# Tuning a minibinder against SecA

The target is a Bacteroidota protein annotated as preprotein translocase subunit SecA, possibly just one domain of it.

Target sequence: MLENSCYCCSGKAFEICCQPFLRGNRTPLIPEELMRSRYTAYVLANVDYLLETTLPSKRELYSRREIERWAKNSHWQKLEIIETEENIVMFKAYYRDKKLRPFVHYERSVFEQQEGKWYYADGTIIE

The binding site spans a helical stretch bearing Arg65, Glu66, Arg69, Trp70 and Asn73, strands bearing Tyr95, Asp97, Arg101, Phe103, His105 and Ile125, and the loop residues Lys98, Lys99 and Glu127.

Starting binder, 70 residues: SRRAVIRLVLELLRRPEFYHIYQAARELMRAGGSDEEIERELRDDLSDFFDDDELDEIVEAFLEVLRERN

The predicted pose of the binder on its target:
């Protein structure tokens, strides 16, 4: 892995890919950008960013402790965007758990725009 | 109640951190693991989320859901 390669596997340098979003210097313009930045936030255990980018009306459904545990107990290996369509992103996140058992998290994520900003609204796990 | 704990488990399975625990137990079951082995693995994995009084009920509910689906 090149030192400056973005964690989200876009092939771009972190400094011009996810880092501006995580720092608040830029706002994601499409759901895929938001999805990639949220994946990077999981890799970095940036719980504040994950909550801030979750639809405000749904934030109460998420536990900060559970998000942090998921992020920190996982060895994130690769993000693969399977399909993007309007407000939907389907992706696979490859990881190993704390016991090094391999998993693929396959999800259909729904995003919603409020006041010009994209938010994560819902996700369905695909088997 | 047992019904309430089953509903809780079903809600937990919508979350990736709990779903992967279910996946691991399912793989052990499919590989021929005993009920005791599966229970022990579930208890180990779930102990980070529940204290001892809750853990017994949650593990039993996970096993029930696992068996119903497989």
């Amino acid at each position: 892995m090149l030192e400056n390669s973005c964690y989200c596997c876009s092939g771009k340098a972190f400094e011009i890919c996810c880092q501006p979003f995580l720092r608040g210097n830029r706002t994601p313009l499409i759901p895929e950008e938001l999805m990639r930045s949220r994946y990077t936030a999981y890799v970095l255990a940036n719980v504040d960013y994950l909550l801030e980018t979750t639809l405000p009306s749904k934030r109460e459904l998420y536990s900060r402790r559970e998000i942090e545990r998921w992020a920190k107990n996982s060895h994130w290996q690769k993000l693969e965007i399977i399909e993007t369509e309007e407000n939907i992103v389907m992706f696979k996140a490859y990881y190993r758990d704390k016991k090094l058992r391999p998993f693929v998290h396959y999800e259909r994520s729904v995003f919603e725009q409020q006041e010009g900003k994209w938010y994560y609204a819902d996700g369905t796990i695909i088997e | 109640s047992r019904r309430a704990v089953i509903r809780l488990v079903l809600e937990l399975l919508r979350r990736p951190e709990f779903y992967h625990i279910y996946q691991a137990a399912r793989e052990l079951m499919r590989a021929g693991g005993s009920d005791e082995e599966i229970e022990r693995e579930l208890r180990d994995d779930l102990s980070d989320f529940f204290d001892d009084d809750e853990l017994d009920e949650i593990v039993e509910a996970f096993l029930e859901v696992l068996r119903e689906r497989n």

Each step applies mutations to the template, the best binder so far. However plausible they look, all structures and binding effects here are computed, not measured.

## Step 1: Leu8Glu

Problem: Binder Leu8, in helix 1, has no steady target contact. Does Leu8Glu make the binder less sticky?

Solution: No, it is predicted to be about equally sticky. The glutamate finds no partner either, so the template stays.

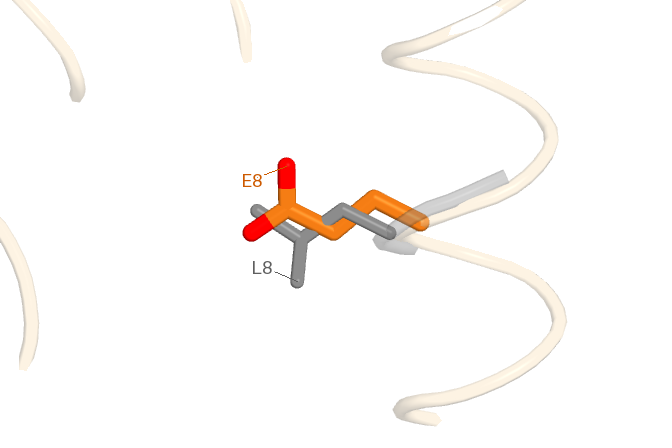
Leu8Glu, with no target residue near enough to draw; close-ups show old side chains in gray, new ones in orange and target residues in blue. Dashes in these pictures mark polar contacts in a single prediction; a bond that most other predictions lack is treated as absent in the text.

## Step 2: Asp45Trp

Problem: Binder Asp45, in helix 3, forms salt bridges with target Lys99 and Arg101. With Asp45Trp, does the binder hold on any differently?

Solution: Not really; the predicted hold is much as before. Tryptophan rests against target Asp97 and Lys98, perhaps offsetting the lost bridges. The template stays.

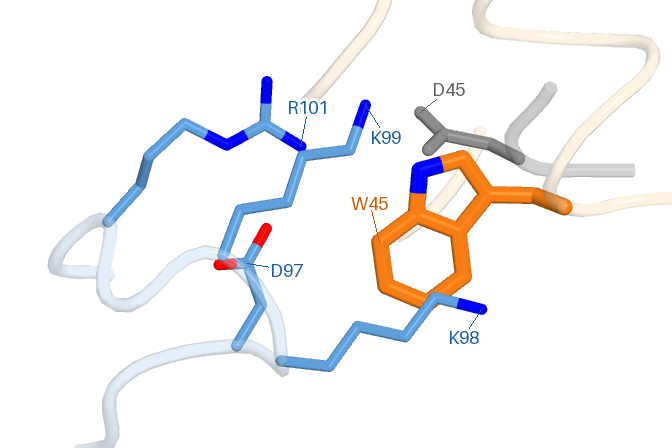
Asp45Trp with target Asp97, Lys98, Lys99 and Arg101.

## Step 3: Leu13Lys, Pro16Thr, Phe49Tyr

Problem: Binder Leu13 grazes target Ile125, the loop residue Pro16 sits against Trp70 and His105, and Phe49 leans on Arg69. Can I order these mutations without losing binding?

Solution: No, predicted binding drops, and no reliable pose emerges. The three effects cannot be separated, and all three mutations are discarded.

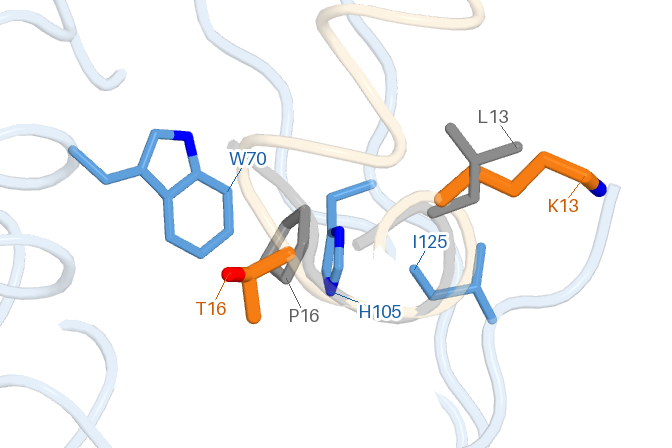
Pro16Thr and Leu13Lys with target Trp70, His105 and Ile125.

## Step 4: Arg14Met, Pro16Phe, Glu41Asp

Problem: Binder Arg14 brushes target Ile125, Pro16 meets Trp70 and His105, and Glu41 pairs with Lys99 and Arg101. Is this variant less sticky?

Solution: Yes, far less in the prediction, with its placement uncertain. Phenylalanine may be too bulky for proline's spot, though it is not tested alone.

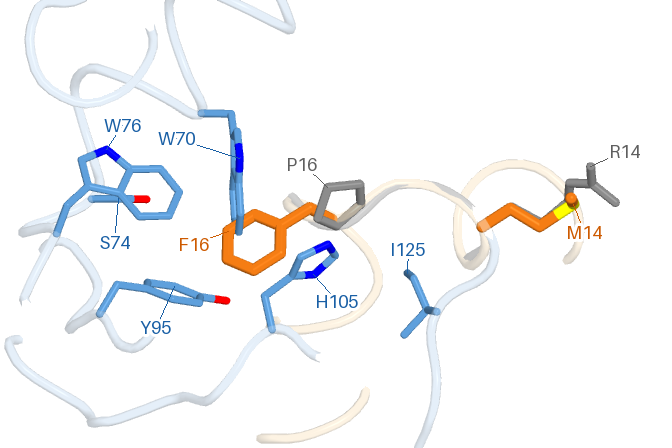
Pro16Phe and Arg14Met, overlaid on the template's pose, with target Trp70, His105 and Ile125.

## Step 5: Pro16Tyr, Glu17Ile, His20Phe

Problem: Binder Pro16 and Glu17 both touch target Trp70, with Glu17 near the like-charged Glu66. His20 lies against Asp97 and Phe103. Does this trio change the hold?

Solution: Yes, the modelled hold weakens sharply, leaving no trustworthy pose. Replacing Pro16 is common to this loss and the previous two, which suggests, without proving, that its compact ring matters.

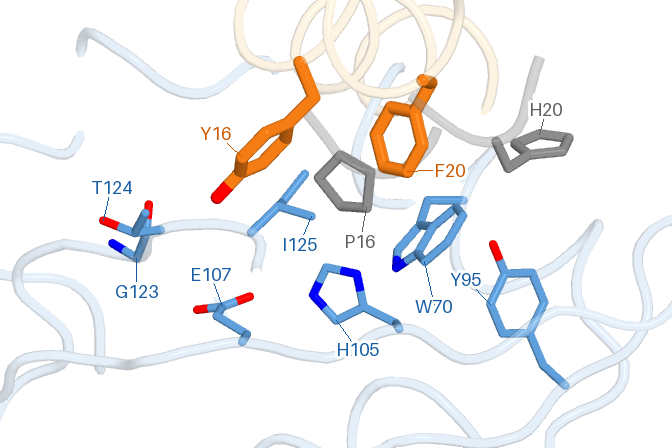
Pro16Tyr and His20Phe, overlaid on the template's pose, with target Trp70, Tyr95, His105 and Ile125.

## Step 6: Tyr19Leu, Glu41Asp, Asp44Met

Problem: Binder Tyr19 contacts target Ile125 and hydrogen-bonds to Glu127. Glu41 bridges to Lys99 and Arg101, and Asp44 to Lys99. Can I safely order this set?

Solution: No, expect a steep drop in binding. The pose is unresolved, but losing both tyrosine's hydroxyl and the charge at 44 could explain it. The template stays.

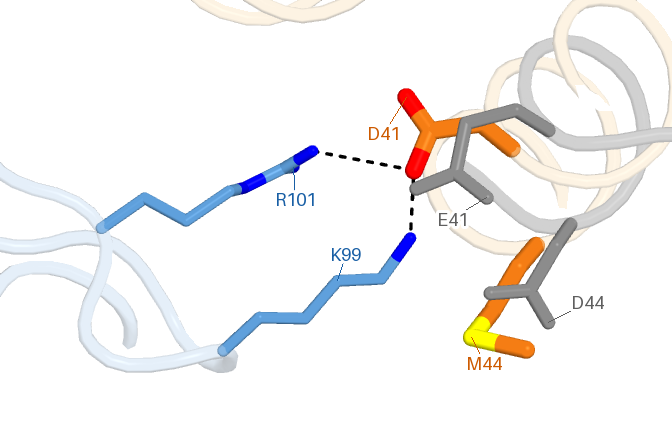
Glu41Asp and Asp44Met with target Lys99 and Arg101.

## Step 7: Asp45Asn

Problem: Binder Asp45 pairs with target Lys99 and Arg101. Does Asp45Asn make the binder less sticky?

Solution: No, it is predicted to be far stickier, and it becomes the template. Asn45 has no steady target contact. Elsewhere, binder Glu17 settles against target Arg69 and His20 hydrogen-bonds to Asp97, while Asp48 loses its bridge to Lys98.

The contacts do not clearly explain so large a gain. Removing charge is not enough, since tryptophan did that too; a small, neutral polar group may let the neighbors settle better.

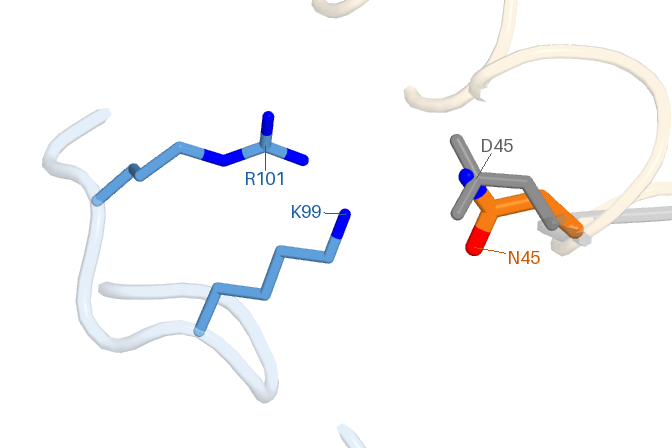
Asp45Asn with target Lys99 and Arg101.

## Step 8: Arg14Glu, Ala24Arg, Arg26Lys

Problem: Binder Arg14 skims target Ile125, Ala24 rests on Phe103, and Arg26 bridges to Glu127. Does the binder hold on differently with these mutations?

Solution: Yes, it loses much of its predicted hold and has no dependable pose. A long arginine might crowd target Phe103, but any of the three could be responsible.

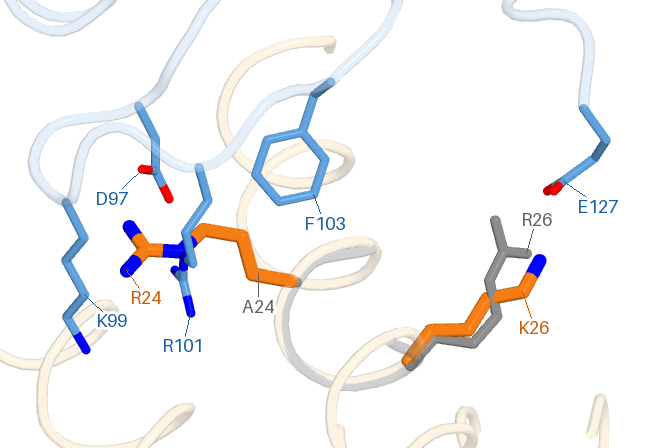
Ala24Arg and Arg26Lys, overlaid on the template's pose, with target Arg101, Phe103 and Glu127.

## Step 9: Arg15Asn

Problem: Binder Arg15, in the loop before helix 2, forms a salt bridge with target Glu66. Can I order Arg15Asn without worrying about binding?

Solution: No, computed binding falls heavily. Asparagine only grazes target Glu66 and Ile125, and probably lacks the reach and charge this spot needs. Arg15 stays.

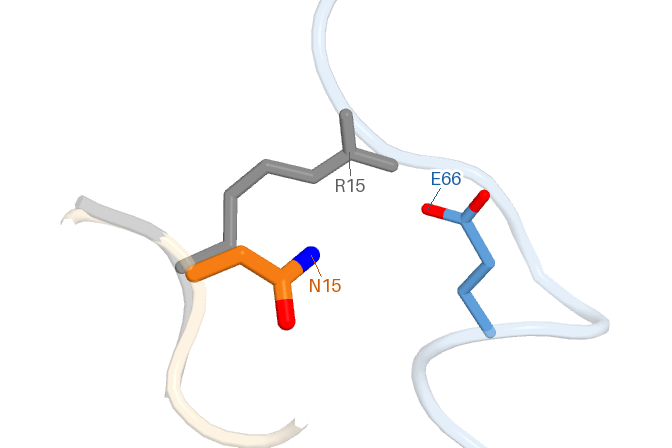
Arg15Asn with target Glu66.

## Step 10: Arg14Asn, Glu17Asp, Ala24Lys

Problem: Binder Arg14 lightly touches target Ile125, and Ala24 meets Phe103. Glu17 lies near Glu66, contacts Trp70 and bridges to Arg69. Is this variant less sticky?

Solution: Yes, much less by prediction, with no convincing pose. As in step 8, Arg14 goes and a long cation replaces Ala24, so both changes are suspects.

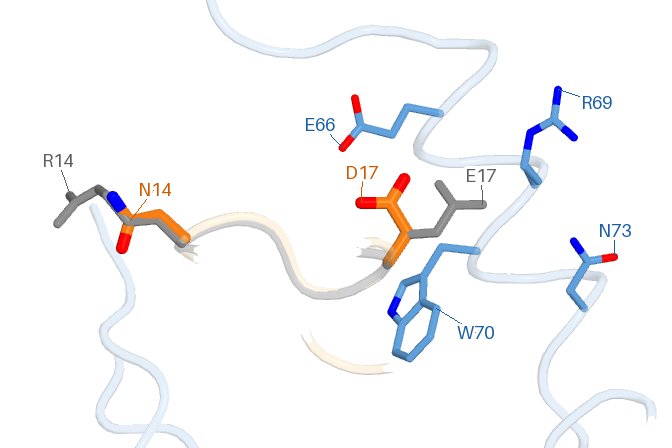
Glu17Asp and Arg14Asn, overlaid on the template's pose, with target Glu66, Arg69 and Trp70.

## Step 11: Glu17Pro, Met29Leu, Phe49Tyr

Problem: Binder Glu17 starts helix 2, touching target Arg69 and Trp70 near Glu66. Met29 has no steady target contact, and Phe49 leans on Arg69. Do these mutations alter the hold?

Solution: Yes, the modelled hold improves, and all three enter the template. The pose shifts: Pro17 sits on target Trp70, Tyr49 spans Glu66, Arg69 and Trp70, and Leu29 still has no partner. Binder Phe18 reaches target Glu66, while His20 trades its contacts with Trp70, Tyr95 and Asp97 for packing and a hydrogen bond at His105.

Proline suits a helix's first turn and removes a like-charge pairing, but this step alone cannot assign credit.

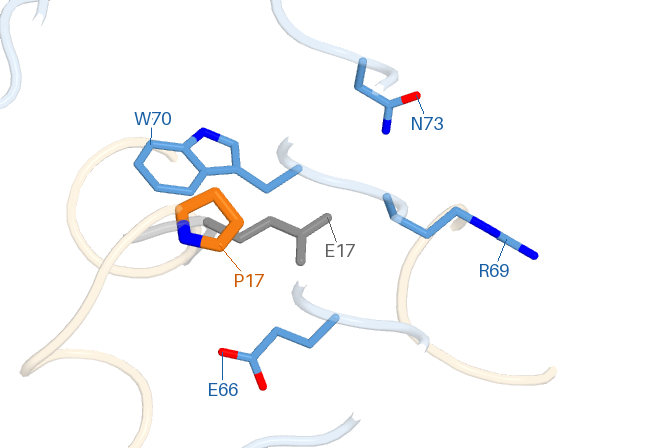
Glu17Pro with target Glu66, Arg69, Trp70 and Asn73.

## Step 12: Arg15Asn, Gln23Lys, Glu41Asp

Problem: Binder Arg15 bridges to target Glu66, Gln23 brushes Glu127, and Glu41 pairs with Arg101. Can I order this combination without losing binding?

Solution: No, predicted binding plunges. Asp41 reaches target Lys99 and Arg101, but Lys23 has no partner and Asn15 only skims Glu66 and Ile125. Binder Asn45 also loses a hydrogen bond to Arg101, and Tyr49 leaves Trp70. Given step 9, Arg15Asn is the likeliest cause.

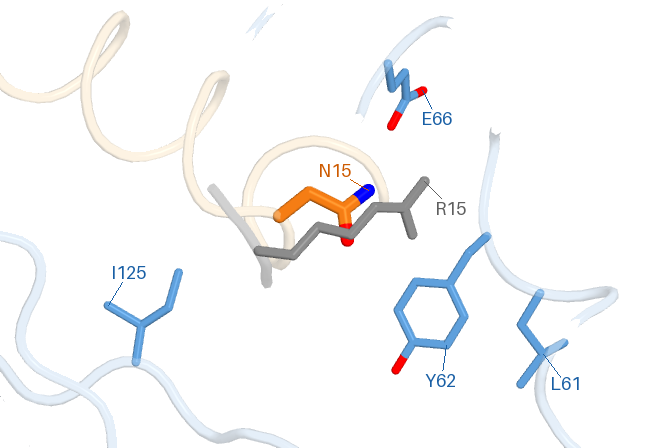
Arg15Asn with target Leu61, Tyr62, Glu66 and Ile125.

## Step 13: Pro17Glu

Problem: Binder Pro17 rests on target Trp70. Does going back to glutamate make the binder less sticky?

Solution: Yes, far less in the model, so proline stays. Glu17 still touches target Trp70 but presses against the like-charged Glu66. Binder His20 loses target His105 and Asp44 loses Lys99, despite new contacts for His20, Gln23 and Arg26. This single reversal shows that Pro17 matters here, probably by avoiding repulsion and steadying the helix start.

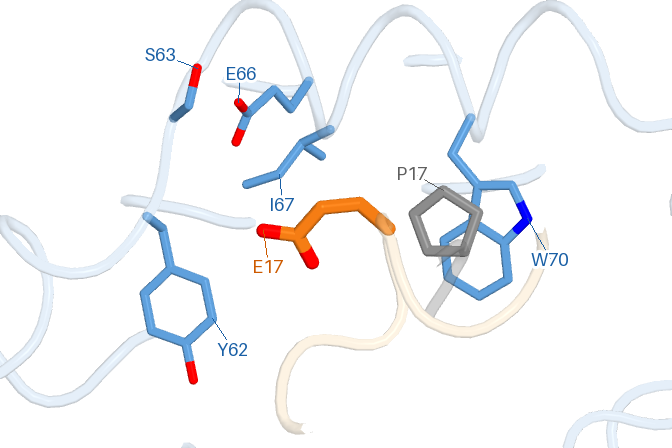
Pro17Glu with target Tyr62, Glu66 and Trp70.

## Step 14: Ser47Ala

Problem: Binder Ser47, in helix 3, makes no lasting target contact. Does Ser47Ala change the hold?

Solution: Not really; the computed hold is about the same. Alanine also stays clear of the target, and the template is unchanged.

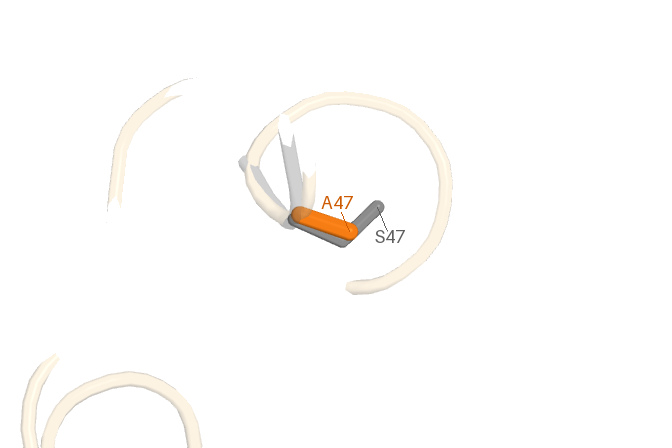
Ser47Ala, with no target residue within drawing range.

## Step 15: Gln23Lys, Glu41Asp, Ser47Ala

Problem: Binder Gln23 grazes target Glu127, Glu41 bridges to Arg101, and Ser47 has no partner. Can I order these without worry?

Solution: Yes, binding is expected to hold steady, though the template stays. Lys23 bridges to target Glu127, Asp41 pairs with Lys99 and Arg101, and Ala47 remains free. The extra bridges bring no clear gain, perhaps because water competes for surface charges. This also strengthens the case against Arg15Asn in step 12.

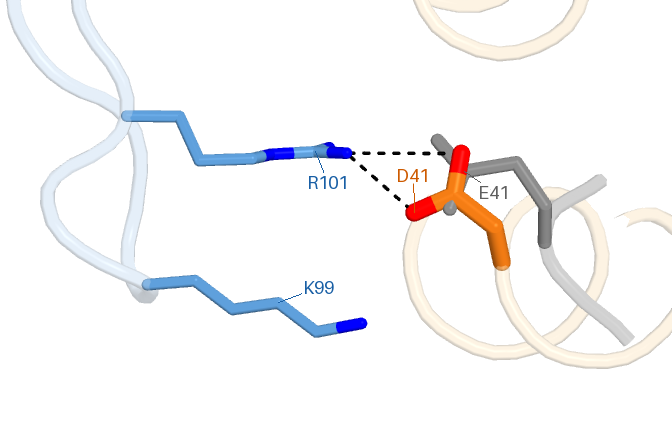
Glu41Asp with target Lys99 and Arg101.

## Step 16: Phe50Tyr

Problem: Binder Phe50, in the loop after helix 3, just brushes target Arg65. Does Phe50Tyr make the binder less sticky?

Solution: Yes, predicted stickiness falls sharply, so Phe50 stays. Tyrosine brushes Arg65 too, while binder Asp48 loses a hydrogen bond to target Asn73. That hardly accounts for the size of the loss; the hydroxyl may disturb the binder's own packing.

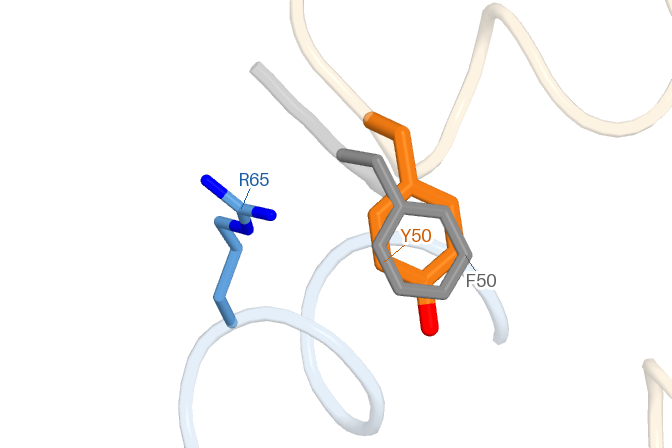
Phe50Tyr with target Arg65.

## Step 17: Glu68Ala

Problem: Binder Glu68, in helix 4, has no steady target contact. With Glu68Ala, does the binder hold on any differently?

Solution: Not really; the prediction is much the same. Alanine makes no contact either, and the template stays.

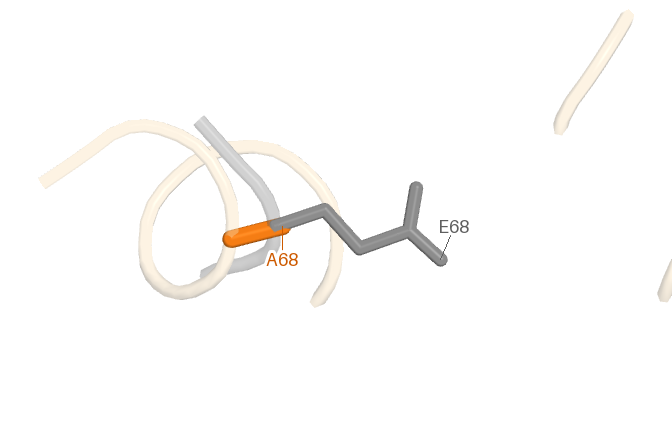
Glu68Ala, with no target residue close enough to show.

## The resulting binder

The best design is the template from step 11, carrying Glu17Pro, Met29Leu, Asp45Asn and Phe49Tyr. It is predicted to bind far better than the start, with a confidently modelled interface.

Final sequence: SRRAVIRLVLELLRRPPFYHIYQAARELLRAGGSDEEIERELRDNLSDYFDDDELDEIVEAFLEVLRERN

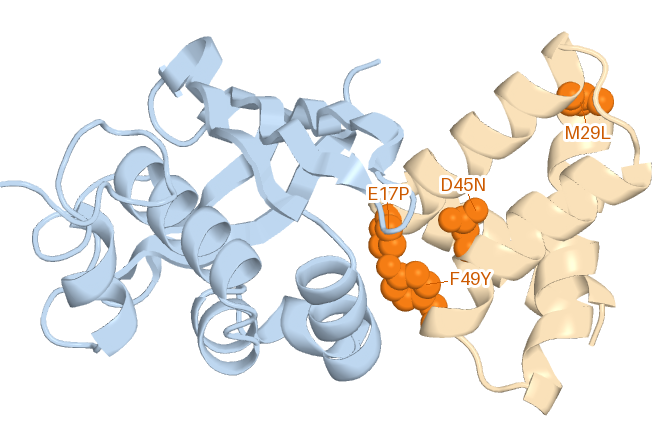
The final complex, with the target in pale blue, the binder in pale orange and the side chains changed from the start as orange spheres.

## What this target wants

Around target Glu66 and Trp70, the predictions favor a long, positive arginine at binder position 15 and a compact proline at 17. Pro16 fits against Trp70, His105 and Ile125, though it is only ever replaced alongside other mutations. Binder aromatics extend the modelled interface: Phe18 on target Glu66, Tyr19 on Ile125 and Glu127, His20 on Tyr95, Phe103 and His105, and Tyr49 on Glu66, Arg69 and Trp70.

Along the target's basic residues, the predictions favor acids at binder positions 41, 44, 48 and 51, facing Arg101, Lys99, Lys98 and Arg65 respectively. Position 45 does best with a neutral asparagine, which hydrogen-bonds to Arg101 in the final model.

The predictions argue against asparagine at 15, an acid at 17 and tyrosine at 50, and more tentatively against replacing Pro16 or putting long cations at 24. The mutations tried away from the interface, at 8, 47 and 68, make little difference, and extra salt bridges alone do not ensure better predicted binding.